The target is a WYL domain-containing protein from Bacteroidales: MPLRRIVIKCTGEQPQYLRALPLHYSQEETEQHDGWSLFGYYLAPTNEFYRKILAPREFMEIVSPEEVRQEYAAILEKMLGQHR

The starting binder is a nanobody, numbered sequentially along its chain: QVQLQESGGGLVQAGGSLKLSCTASGLPLSDIAAGWFRQIARKKREFVASIVGARGLINYLDSVKGRFIISRDDAKNTLYLQMNSLKPEDTAVYYCAALDPNKPPGGPGGYYYWGQGTQVTVSS

The site spans target strands carrying R5, V7, E28, T30, E31, W36, Y42 and V63, plus a helix bearing E66 and R69. Every structure here, and every gain, loss or tie, is calculated rather than measured. Each design makes replacements in the reference, the best binder so far.

What does V52→T do in CDR2, where valine rests against target V7 and V63? It is predicted to destabilize the complex, and no reliable pose emerges. Threonine is similar in size, so its hydroxyl probably suits this greasy patch poorly.

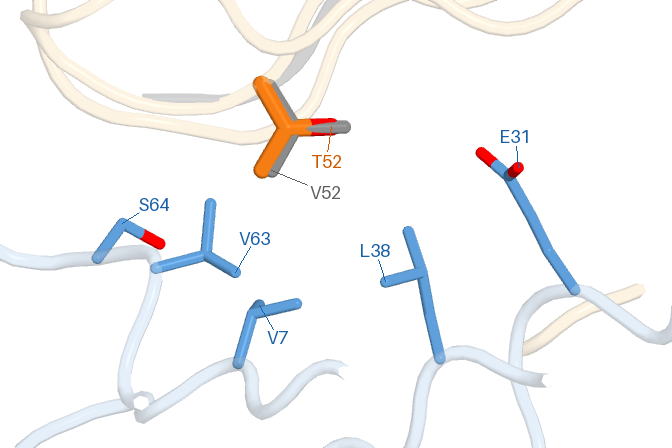
V52→T near target V7 and V63, with the old side chain gray, the new orange and target residues blue. These views use one predicted model apiece and draw its polar contacts as dashes; the text goes by what most predictions agree on, which may be fewer bonds.

How about D31→E, S50→R and N102→Q? The original residues hydrogen-bond to the target's E66 backbone, E31 and Y42, respectively. The design comes out behind in the prediction, with its placement uncertain. All three side chains grow, which might crowd these bonds.

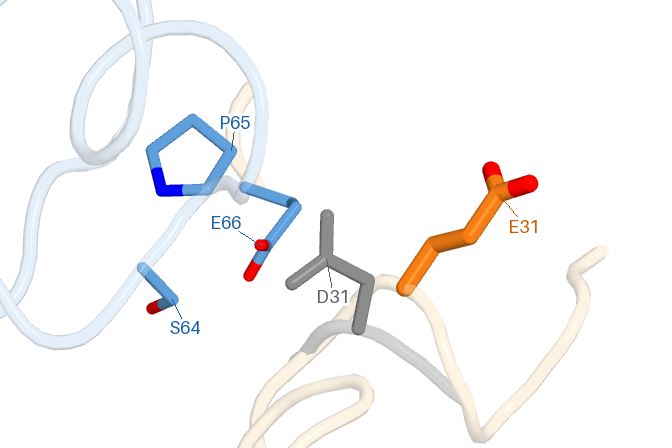
D31→E beside target S64, P65 and E66.

What happens with R55→T, P101→V and P105→Q? R55 forms a salt bridge with target E66, P101 bonds backbone to backbone with target R5, and P105 touches target R5 and E28. The combination is predicted to be harmful and yields no dependable pose. Losing a charge pair or loosening CDR3 could each be responsible.

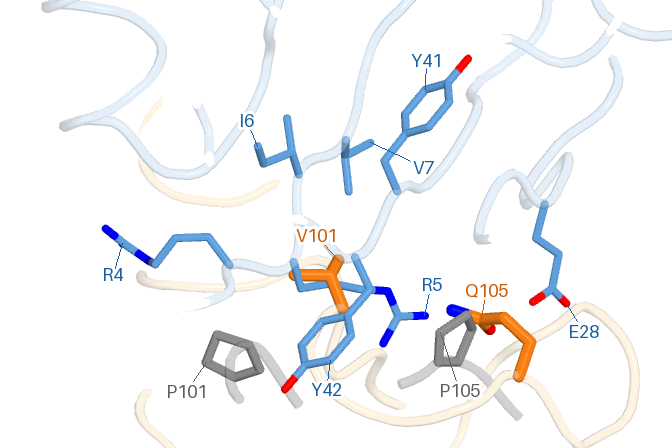
P101→V and P105→Q, overlaid on the earlier pose, near target R5, E28 and Y42.

And L57→N, D100→M and G109→H? L57 contacts target V63, while the other two graze target R5, E28 and T30. The prediction is essentially unchanged, so the reference stays. N57 still meets V63 and M100's backbone bonds to R5, but binder G110 loses its bonds to R5 and E28. Gains and losses may cancel.

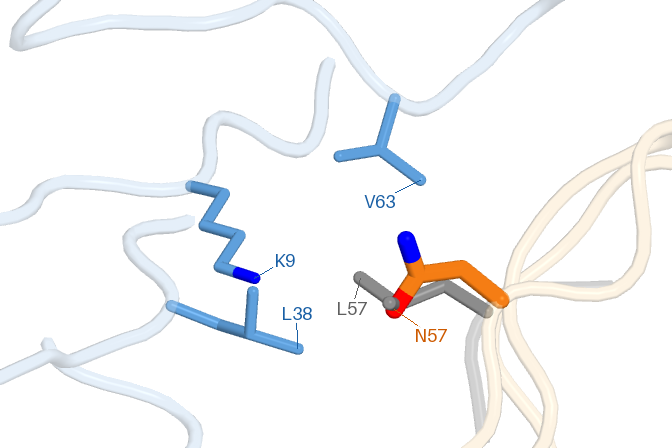
L57→N near target K9, L38 and V63.

What follows from S50→P, K103→D and P105→I? S50 bonds to target E31, K103 brushes target R5 and Y42, and P105 lies against target R5 and E28. The design underperforms in silico, without a trustworthy pose. Proline cannot supply serine's hydrogen bond, one possible cause among several.

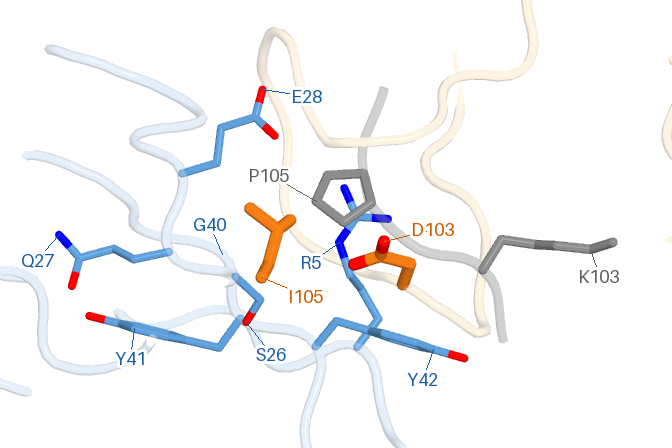
P105→I and K103→D, overlaid on the earlier pose, near target R5, E28 and Y42.

Now, what of N59→G, G110→S and Y111→M? N59 and Y111 both bond to target E31, N59 also touches target W36, and G110's backbone bonds to target R5 and E28. Together they are predicted to boost binding greatly, and this becomes the reference. M111 meets R5, S110 has no steady partner, and binder L57 gains target K9 and W36. Glycine may make room for CDR2 to settle, though no replacement is isolated.

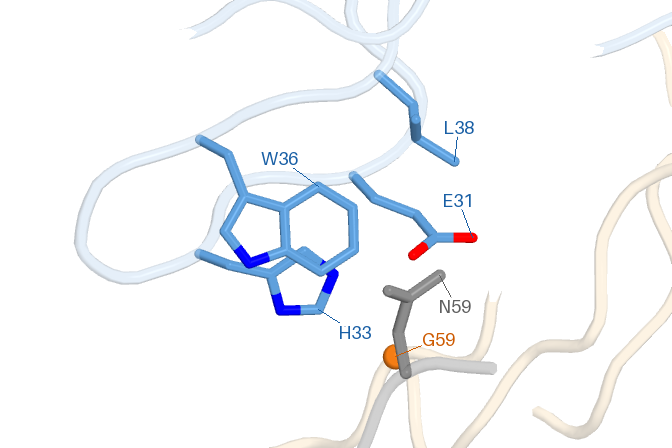
N59→G facing target E31, H33 and W36.

Where do A33→M, L99→E and G109→K lead? A33 and L99 only skim target V7, and G109 skims target E28. The design comes out ahead in the prediction and is carried forward. M33 reaches target T30 and E99 forms a salt bridge with target R5, while K109 finds no lasting contact. Better filling and charge pairing plausibly both contribute.

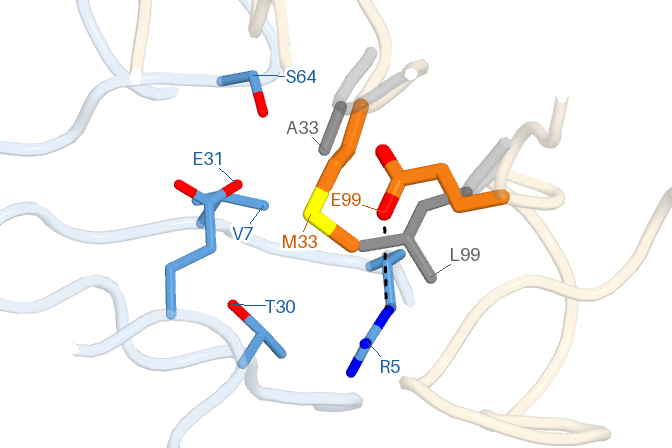
A33→M and L99→E near target R5, V7 and T30.

What about A54→H, I58→Y and G59→S? A54 rests on target E66, and the other two lightly touch target W36, with G59 also near target E31 and H33. These are predicted to diminish binding sharply. S59 gains a bond to E31, but binder Y60 loses its backbone bond to H33 and binder S110 its bond to target E28. Added bulk may shift the fit.

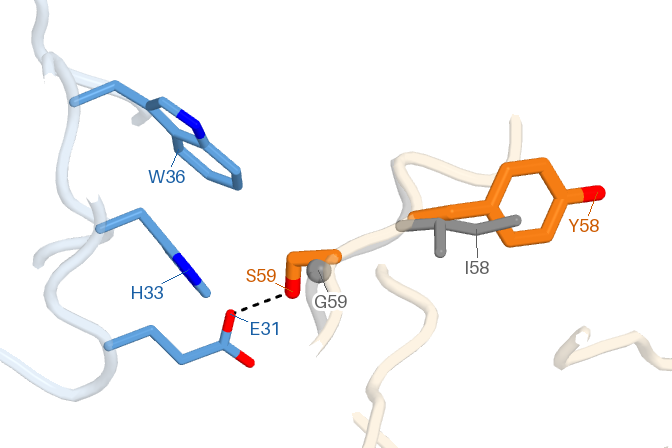
G59→S and I58→Y beside target E31, H33 and W36.

How do L57→F, E99→Q and S110→E fare? L57 lies against target K9, L38 and V63, E99 pairs with target R5, and S110 bonds to target R5 and E28. The design falls far behind in the prediction. F57 adds target W36, and E110 takes over the salt bridge but sits near the like-charged E28. That repulsion, or the loss of binder P101's backbone bond to R5, may outweigh the gains.

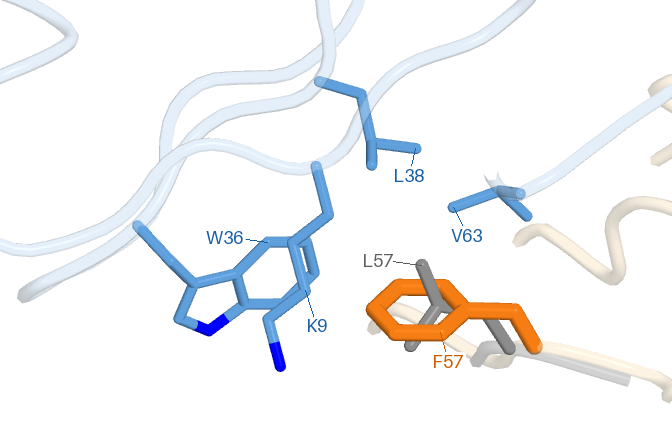
L57→F among target K9, W36, L38 and V63.

What comes of M33→S, N102→M and P104→I? M33 touches target T30, and the other two meet target Y42. The set is predicted to be harmful. Both Y42 contacts survive, but S33 no longer reaches T30, suggesting that methionine's length is useful.

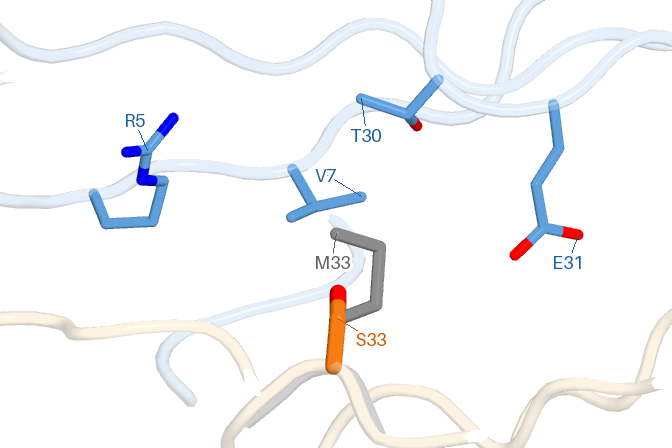
M33→S near target V7 and T30.

And if D31→H, V52→M and P104→F come together? D31 sits on target P65 and E66, V52 on target V7 and V63, and P104 on target Y42. They are predicted to destabilize the complex severely, leaving no convincing pose. Larger side chains may overfill these close contacts.

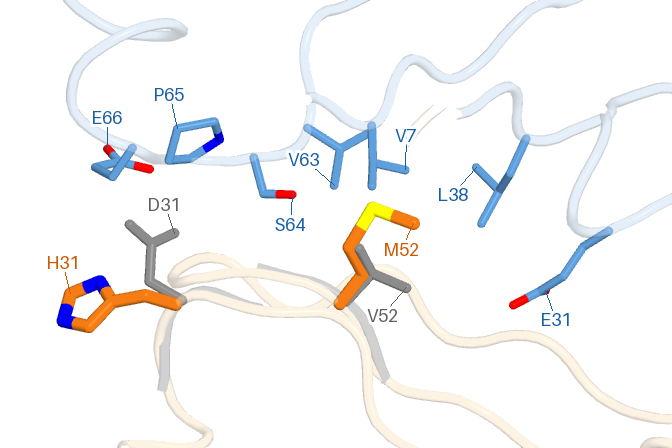
V52→M and D31→H, overlaid on the earlier pose, near target V7, V63 and E66.

What does G53→R do alone, at a glycine that just brushes target V63 and S64? It underperforms badly in silico, and the binder's position becomes uncertain. There is probably little room for a long side chain here, or the turn needs glycine's flexibility.

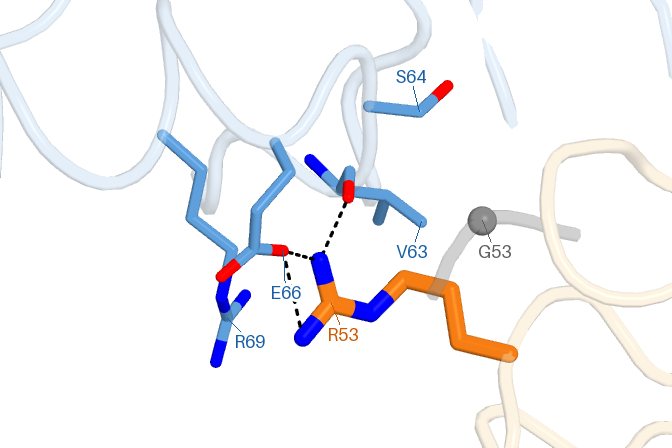
G53→R near target V63, S64, E66 and R69.

How about V52→Y, G53→K and E99→Q? The first two sit by target V63, and E99 pairs with target R5. Predicted binding drops steeply, again without a reliable pose. This fits a cramped CDR2, though the charge at 99 disappears too.

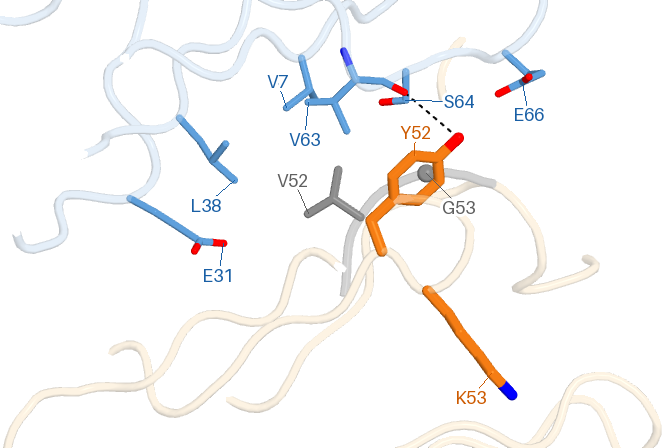
V52→Y and G53→K near target V7, V63 and S64.

What happens with S110→G, which restores the starting residue where serine now bonds to target R5 and E28? It is predicted to be helpful and becomes the reference. G110 bonds to E28 through its backbone, perhaps because glycine lets the loop approach more comfortably. The earlier large gain thus probably came from the replacements at 59 or 111.

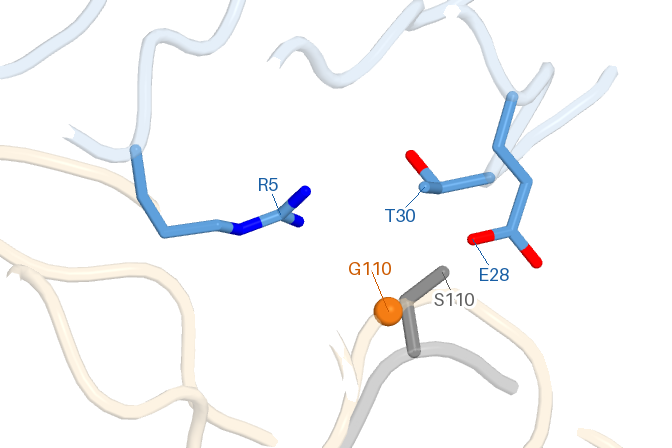
S110→G beside target R5, E28 and T30.

What of D31→E, D100→N and G107→S? D31 holds target P65 and E66, D100 grazes target R5, and G107 has no steady partner. The design comes out well behind in the prediction. Binder E31 merely brushes target S64, and CDR3 loses contacts with target R5 and Y42. Both loops seem to be dislodged.

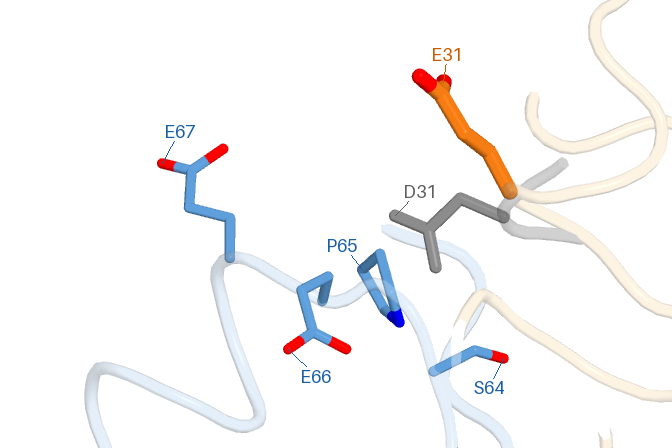
D31→E near target S64, P65 and E66.

How does G107→D fare, at a CDR3 position with no steady target contact? It is predicted to diminish binding greatly. D107 has no partner either, yet binder P105 leaves target R5 and binder K109 leaves target T30. Glycine likely permits a loop shape that positions its neighbours.

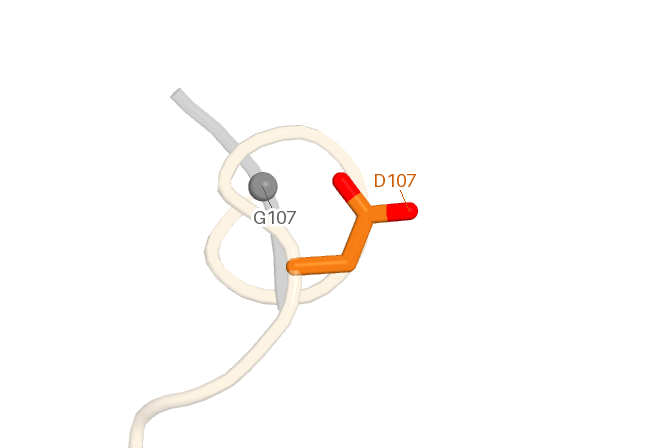
G107→D, with the old binder overlaid on the new pose and no target residue close enough to draw.

Where do V52→I, G59→N and K103→P lead? V52 contacts target V7 and V63, G59 skims target E31, H33 and W36, and K103 skims target R5 and Y42. The trio is predicted to be very harmful, with no credible pose. Even isoleucine may be too large at 52, but the other replacements could equally be responsible.

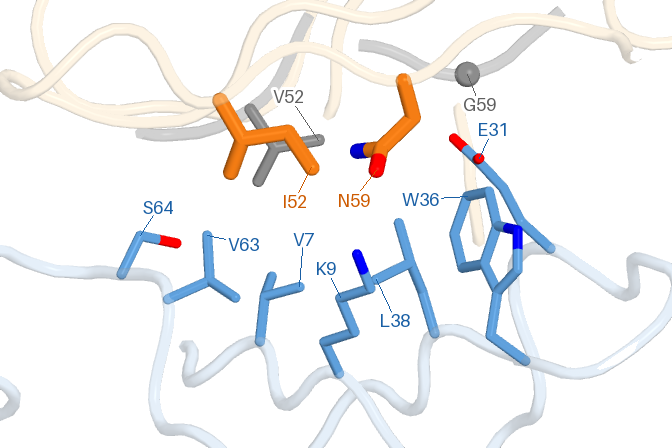
V52→I and G59→N near target V7, E31, W36 and V63.

And P105→N, where proline leans on target R5? It is predicted to be harmless but no real improvement, so proline stays. N105 bonds to target E28 instead, apparently an even trade.

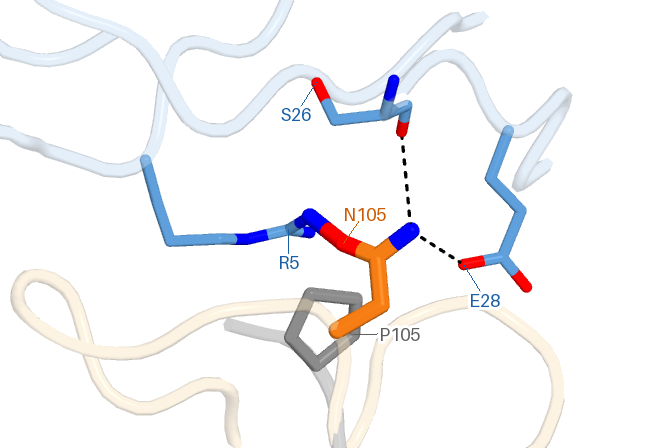
P105→N near target R5, S26 and E28.

What results from E99→F, P104→A and G110→S? The old residues engage target R5, Y42 and E28, respectively. The design underperforms heavily in silico. F99 spreads over target R5, V7 and T30, and A104 keeps Y42, but the salt bridge goes, as do the backbone bonds from binder 101, 102 and 110. Extra packing seems a poor substitute for these polar links.

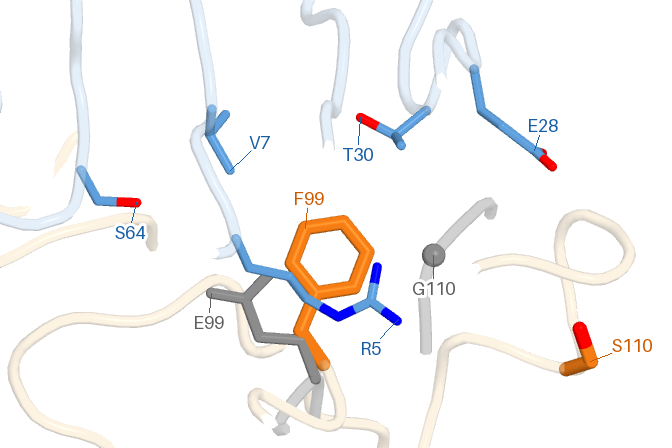
E99→F and G110→S near target R5, V7, E28 and T30.

The best design carries A33→M, N59→G, L99→E, G109→K and Y111→M. It comes out far ahead of the start in the prediction, with a confidently modelled interface: QVQLQESGGGLVQAGGSLKLSCTASGLPLSDIMAGWFRQIARKKREFVASIVGARGLIGYLDSVKGRFIISRDDAKNTLYLQMNSLKPEDTAVYYCAAEDPNKPPGGPKGMYYWGQGTQVTVSS

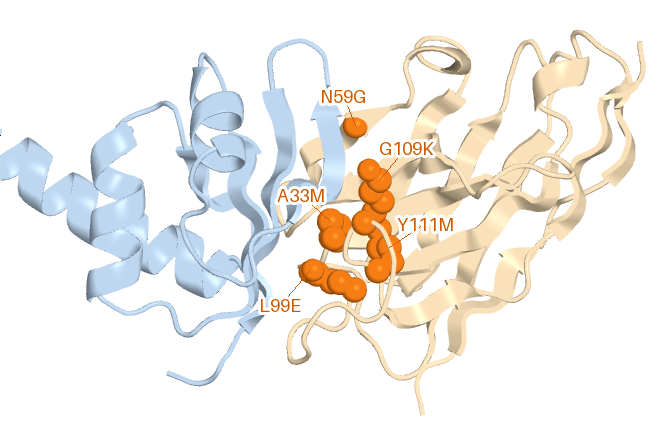
The final complex, target pale blue and binder pale orange, with side chains that differ from the start as orange spheres.

For this target, the predictions favor a compact hydrophobic V52 against target V7 and V63, a long M33 reaching target V7 and T30, and an acidic E99 paired with target R5. Binder D31 and R55 hold target E66, S50 bonds to target E31, and CDR3's backbone bonds to target R5, E28 and Y42, although these roles are never tested singly.

The predictions also favor glycine at binder positions 53, 107 and 110, and probably 59, while 105 accepts proline or asparagine. They argue against polarity or bulk at 52, against crowding CDR2, and against trading CDR3's backbone bonds for more side-chain contact.